Researcher: The target is the hydrogenase maturation protease from Ignisphaera aggregans: MVEIVKRKDICKLIDNIIKNSYTIVCIGTYLRSDDRVALELCKIINRYNITTISCEHGLENCVHEIIEKKLTKLAIFDAAIIEGAELNGIVILSVDELEDIHGISISSHYIPINIVVRYLKDNLSNIEIIFIAIPVKNLEIGLEMSPEVKSLLEDIAKCFTYS

The starting nanobody, numbered sequentially along its chain, is: QVQLVESGGGLVQPRGSLRLSCAASGFTIRKAIISWYRQAPGKEREMVSTILIEIDFINYSDSVKGRFTISRDNAKNTVYLHMNSLKPEDTAVYYCNARGGRSNPWGQGTQVTVSS

A model of the two together, with the target as the first chain:
Amino acid sequence: MVEIVKRKDICKLIDNIIKNSYTIVCIGTYLRSDDRVALELCKIINRYNITTISCEHGLENCVHEIIEKKLTKLAIFDAAIIEGAELNGIVILSVDELEDIHGISISSHYIPINIVVRYLKDNLSNIEIIFIAIPVKNLEIGLEMSPEVKSLLEDIAKCFTYS
Amino acid sequence: QVQLVESGGGLVQPRGSLRLSCAASGFTIRKAIISWYRQAPGKEREMVSTILIEIDFINYSDSVKGRFTISRDNAKNTVYLHMNSLKPEDTAVYYCNARGGRSNPWGQGTQVTVSS
């Protein structure tokens, strides 16, 4: 299922994530322009005593930490290209159906996220995952985010800092 | 002690074949995510192939699909990369890597050189 969360509603989602004690997992790549957006989110919110895990180059690089710490509630943020439309917000996706969603391409990983999630479920009971796609435009090699993505990042991040 | 040891690299002619081995000790490959990566001089390390035996998943990068095959021998706790139709652009140090245990070990690497 695809659920669009408009900018005005982002903090309601984030409040629910915090209230239910989800671990914030951020997937991305620093050298691919907008593909760093989730990693930058984790850097910002980590300063506010929020538990984060940064998974550069894919969720598979963090499975050892997730399993060892028995982290069964995960809110996973990753960049996505959203074909044909500019979304004014973020998108909640079903992890089990990621490969069946037309017009949305999840970036930043060598192994598809749904496969890594199956591995986690086989190794950790009662895992709950919210997958959140941050729409981006530019995945070329580069060190800077586009202004639109930077603005969206700031809107998301401020929702974690209201306590 | 958790360890991965690659072997089987060498010099080979174009369109030749080579088999790499990744022998694991200290953990069972059946429970892990095992990947082959490669790194050519001046380039980023890139994924070549991945096997997750527990859930019957195998993946290949587009650059090697149809030419390379990943396989395993659970009794020997070893993963193989069968490389066919080799090209000069396959020249690299090949590494195996594991995920899913207490650490994410890398092997030391094995050099594959395809003469031009």

All structures and binding changes here are computed, and none is confirmed by measurement.

The first variant is K31Y+R99G+N104T. In CDR1, Lys31 makes a backbone hydrogen bond with target Tyr119. In CDR3, Arg99 rests against target Glu60, and both Arg99 and Asn104 hydrogen-bond to target Asn61. True or false: predicted binding falls below the starting design's.

Modeller: True, and no reliable pose emerges. Losing the hydrogen bonds to Asn61 may matter, but the changes cannot be separated. The start remains the running best.

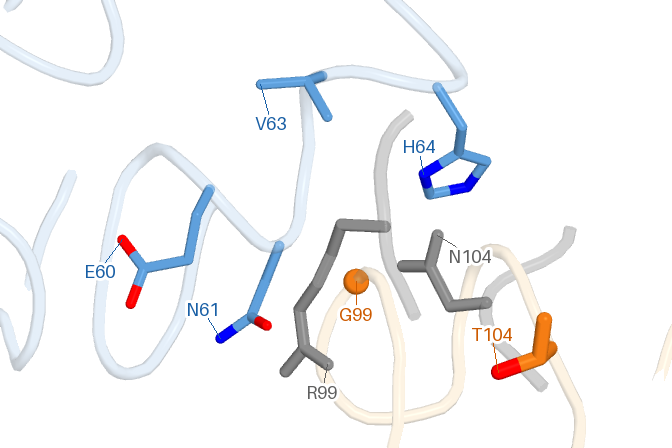
R99G and N104T overlaid on the earlier pose near target Glu60 and Asn61, with old side chains gray, new ones orange and target residues blue. The close-ups each come from a single predicted structure, whose polar contacts are dashed; a bond that most other predictions lack is treated as absent in the text.

Researcher: In CDR2, Glu54 sits near the like-charged target Asp122, and Ile55 brushes target Ile115, Arg118, Tyr119 and Asp122. CDR3's Gly100 grazes target Val63, Ile67 and Tyr119. What is the expected effect of E54K+I55T+G100H?

Modeller: It is expected to diminish binding, and the pose is uncertain. Lysine should complement Asp122, but the more polar threonine or bulkier histidine may outweigh that.

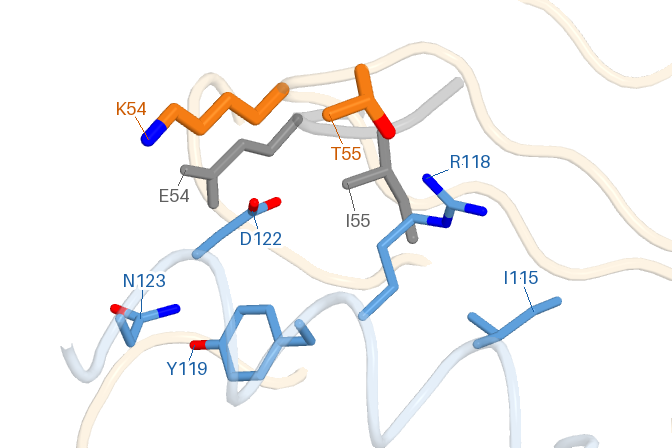
E54K and I55T beside target Arg118, Tyr119 and Asp122.

Researcher: CDR1's Ile33 lies against target Val63 and Tyr119. How does I33L alter the interaction?

Modeller: The predicted interaction is diminished, with no dependable pose. Leucine is just as large and hydrophobic, so isoleucine's branch near the backbone probably matters.

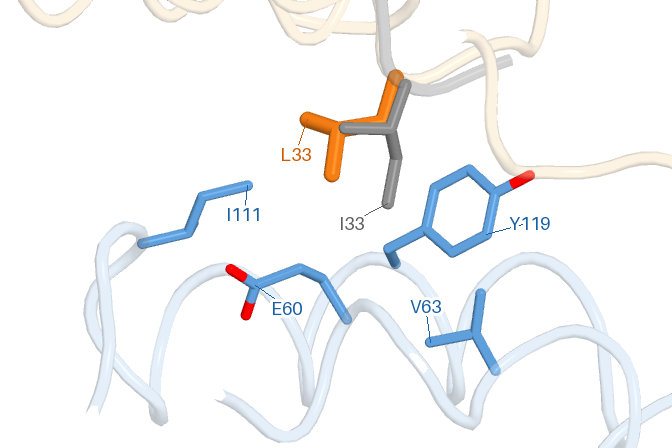
I33L overlaid on the earlier pose near target Val63 and Tyr119.

Researcher: Glu54 neighbours target Asp122, CDR2's Phe57 leans on target Ile115, and CDR3's Arg102 skims target His64 and Glu68. Which way, if any, would E54W+F57G+R102V move binding?

Modeller: Downward, in the prediction, and placement is unresolved. Glycine leaves no side chain to cover Ile115, which is one possible cause.

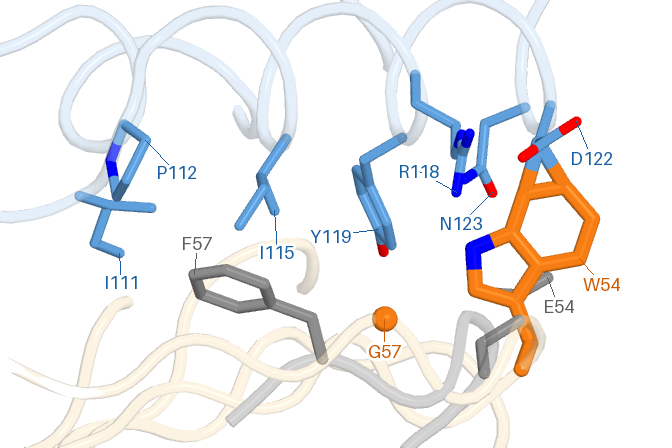
E54W and F57G near target Ile115 and Asp122.

Researcher: CDR3's Gly101 only grazes target His64. Would you keep G101D or drop it?

Modeller: Drop it; predicted binding suffers and the pose is unreliable. Aspartate's charge may be unwelcome near target Glu68.

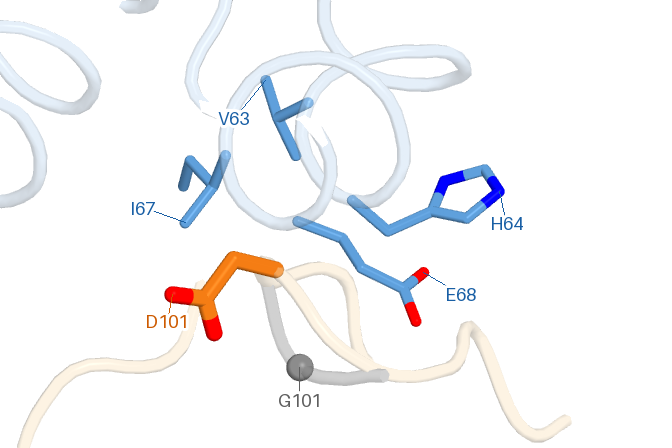
G101D overlaid on the earlier pose near target His64 and Glu68.

Researcher: CDR2's Leu52 rests on target Tyr119. True or false: L52A is predicted to bind less well than the running best.

Modeller: True, and it finds no convincing position. Alanine is probably too short to reach the tyrosine ring.

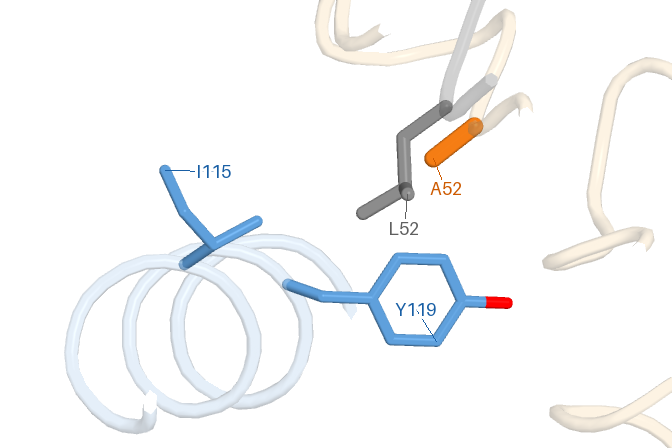
L52A beside target Ile115 and Tyr119.

Researcher: Leu52 contacts target Tyr119, Glu54 lies near target Asp122, and Phe57 covers target Ile115. What should L52V+E54Y+F57L do?

Modeller: It is expected to weaken binding, leaving the pose in doubt. Two hydrophobic side chains shrink, which may loosen the fit against that target helix.

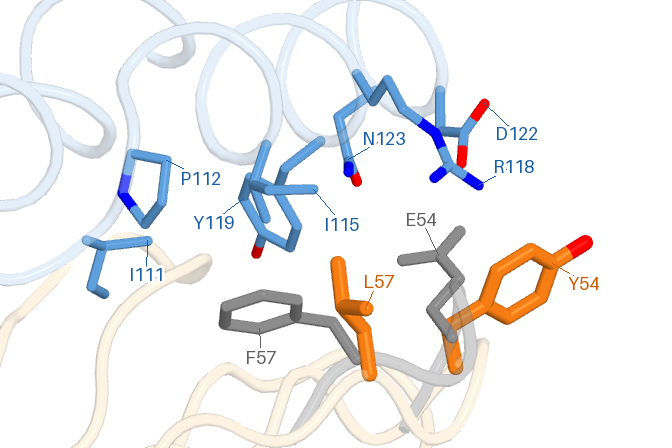
F57L and E54Y overlaid on the earlier pose near target Ile115 and Asp122.

Researcher: How does L52P+G100L+R102K alter the interaction? Leu52 meets target Tyr119, while Gly100 lightly touches target Val63, Ile67 and Tyr119, and Arg102 skims target His64 and Glu68.

Modeller: The modelled interaction is diminished, without a trustworthy pose. Proline could distort CDR2, or leucine could crowd the space at binder position 100.

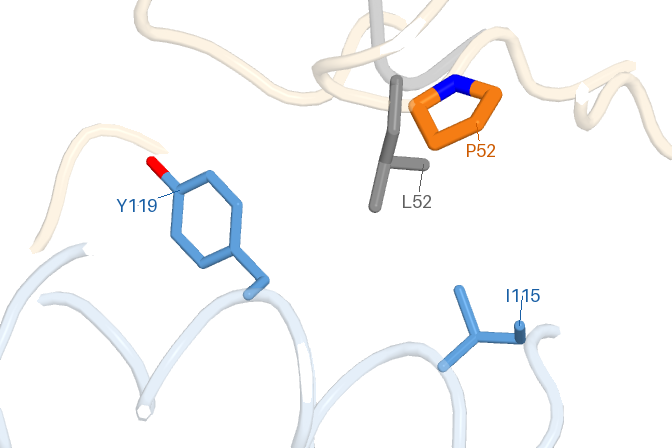
L52P overlaid on the earlier pose near target Ile115 and Tyr119.

Researcher: Phe57 covers target Ile115, Arg99 engages target Glu60 and Asn61, and Gly100 sits near target Val63. In what direction would F57Y+R99S+G100Y move binding?

Modeller: The prediction points downward, with no settled pose. Serine lacks arginine's reach and charge, and tyrosine is far larger than glycine, so either CDR3 change could be responsible.

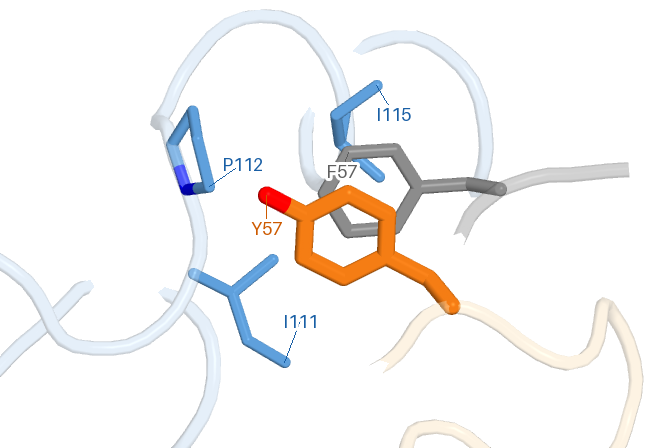
F57Y near target Ile111, Pro112 and Ile115.

Researcher: CDR1's Arg30 has no lasting target contact, Phe57 meets target Ile115, and Gly101 brushes target His64. Keep or drop R30S+F57Y+G101L?

Modeller: Keep it; predicted binding improves, making this the running best. Ser30 has no lasting contact either, Tyr57 still covers Ile115, and Leu101 only brushes His64. These similar contacts do not explain the gain.

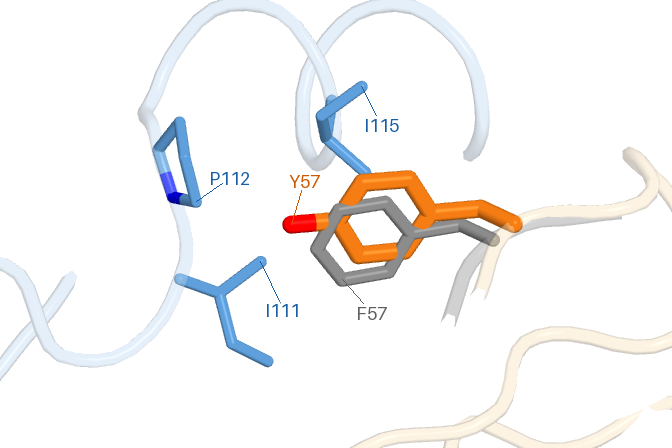
F57Y beside target Pro112 and Ile115.

Researcher: CDR1's Ser35 grazes target Ile111, Tyr57 rests on target Ile115, and Leu101 skims target His64. True or false: S35H+Y57L+L101Y lowers predicted binding.

Modeller: True, by a large margin, and the pose becomes unreliable. Losing the ring against Ile115 or adding bulk at the other two sites could account for it.

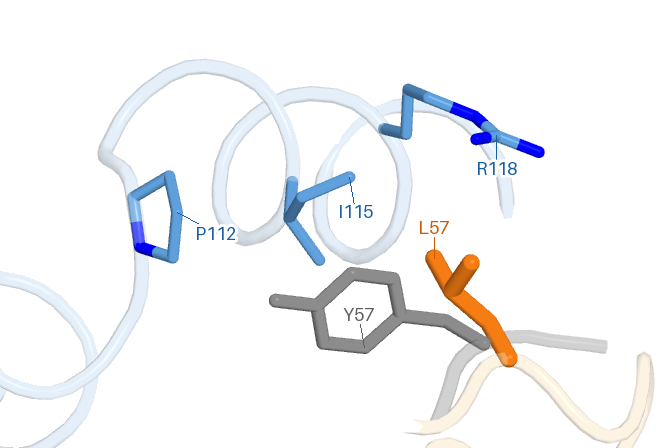
Y57L overlaid on the earlier pose near target Pro112 and Ile115.

Researcher: Leu52 still lies against target Tyr119. What is the expected effect of L52I?

Modeller: It is expected to enhance binding greatly, and it becomes the running best. Ile52 keeps the Tyr119 contact, while the binder's Ile55 now presses against Tyr119 and target Asp122, and its Glu54 against Asp122. Isoleucine probably seats CDR2 more snugly. Valine branches similarly but is smaller, and its variant, with two other changes, lost ground.

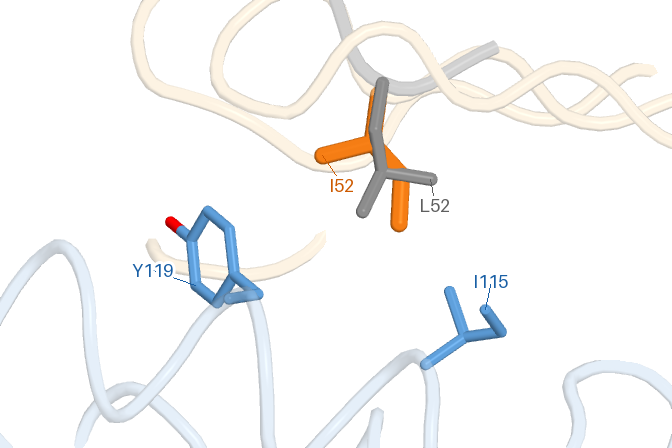
L52I beside target Ile115 and Tyr119.

Researcher: Gly100 now lightly touches target Val63, His64 and Tyr119. How does G100A alter the interaction?

Modeller: The predicted interaction is sharply diminished. Ala100 retains only a light touch on His64. Even a methyl group may shift the loop, or the backbone may need glycine's flexibility.

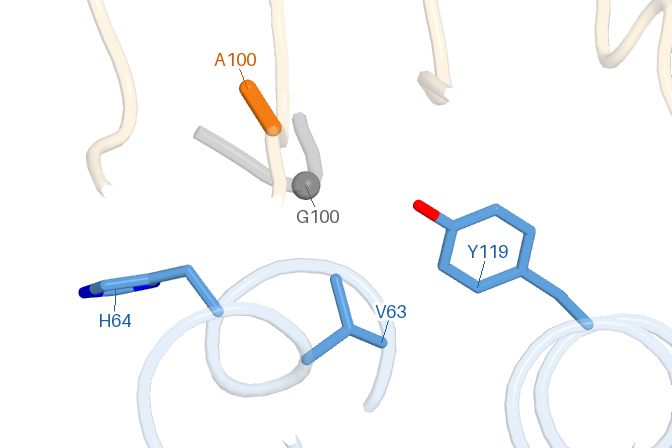
G100A near target Val63, His64 and Tyr119.

Researcher: Ser35 brushes target Ile111, Glu54 touches target Asp122 and hydrogen-bonds to target Asn123, and Tyr57 covers target Ile115. Which way would S35Q+E54S+Y57P move binding?

Modeller: Steeply downward, as predicted, with no credible pose. Proline removes the aromatic ring and restricts the backbone, although the other changes may contribute.

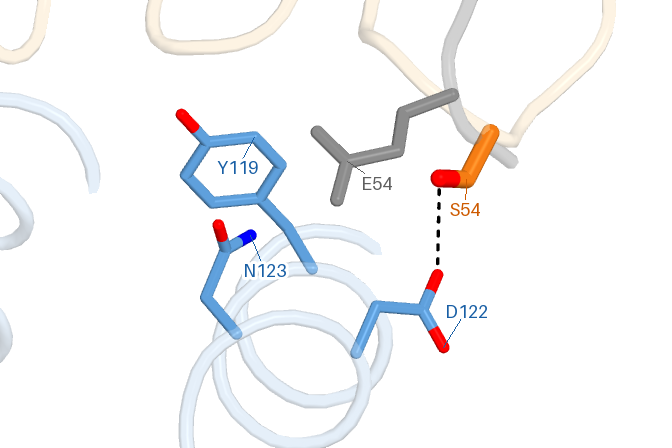
E54S near target Asp122 and Asn123.

Researcher: Glu54 contacts target Asp122 and Asn123, CDR2's Asn59 grazes target Tyr110 and Pro112, and Leu101 skims target His64. Keep or drop E54D+N59H+L101V?

Modeller: Keep it; predicted binding improves, so this is the running best. Asp54 remains near Asp122 but loses the close contact and the Asn123 bond. His59 has no persistent partner, and Val101 still skims His64. The binder's Asn104 regains a hydrogen bond to target Asn61's backbone, while its Arg102 loses a salt bridge to target Glu68. With such mixed shifts, the cause is unclear.

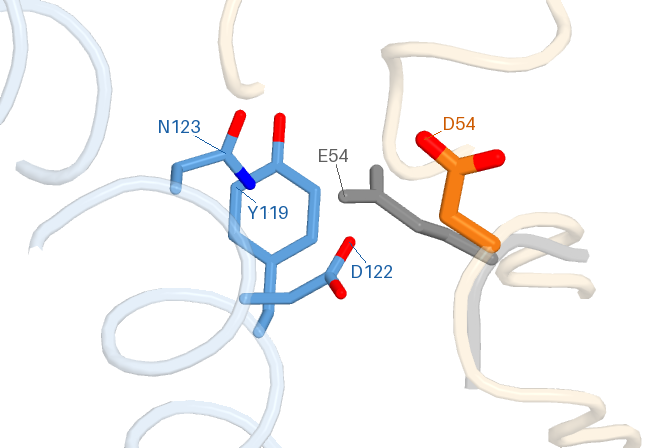
E54D near target Asp122 and Asn123.

Researcher: Tyr57 rests on target Ile115, Arg99 forms a salt bridge with target Glu60 and a hydrogen bond with target Asn61, and Gly100 grazes target Val63, His64 and Tyr119. True or false: Y57V+R99F+G100A weakens predicted binding.

Modeller: True, so the running best stands. Val57 still meets Ile115, Phe99 lies against Glu60, Asn61 and target Ile111, and Ala100 presses on Val63 and Tyr119. The binder's His59 reaches target Pro112 and Ile115, and its framework Glu44 pairs with target Arg32. However, Arg99's polar bonds disappear, as do the binder's Asn104 bond to Asn61 and Arg102 contact with His64. The added contacts apparently cannot compensate, though alanine was also unfavorable on its own.

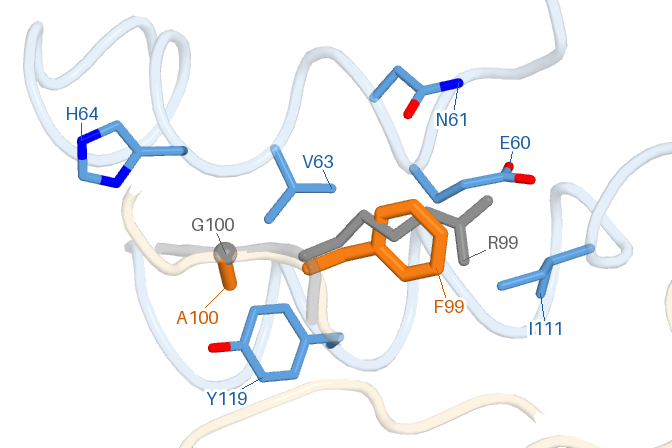
R99F and G100A near target Glu60, Asn61, Val63 and Tyr119.

Researcher: Which design is best overall?

Modeller: The one carrying R30S+L52I+E54D+F57Y+N59H+G101V has a confidently modelled interface and is predicted to bind far better than the start: QVQLVESGGGLVQPRGSLRLSCAASGFTISKAIISWYRQAPGKEREMVSTIIIDIDYIHYSDSVKGRFTISRDNAKNTVYLHMNSLKPEDTAVYYCNARGVRSNPWGQGTQVTVSS

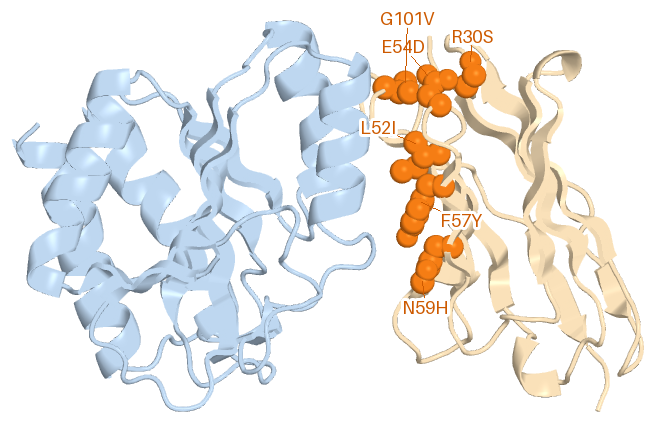
The final complex, with the target pale blue, the binder pale orange and side chains that differ from the start as orange spheres.

Researcher: What does this target want from a binder?

Modeller: The predictions favor hydrophobic side chains of the right shape around target Tyr119. Binder positions 33 and 52 both prefer isoleucine to leucine, supported by Ile55 and a backbone hydrogen bond from Lys31. An aromatic ring at binder position 57 appears to suit target Ile115, while framework Tyr37, Arg45 and Met47 meet target Tyr110.

In CDR3, they favor Arg99's long, positive side chain beside target Glu60 and Asn61, Asn104 bonding to Asn61's backbone, and Arg102 against target His64. Binder position 100 is best left as glycine.

The single changes argue against alanine at binder positions 52 and 100, and aspartate at 101. Enlarging Ser35, replacing Arg99 or removing the ring at 57 also looks unfavorable, though that evidence comes only from combined changes. Asp54 stays near target Asp122 despite their like charges, and no variant shows that removing this charge helps.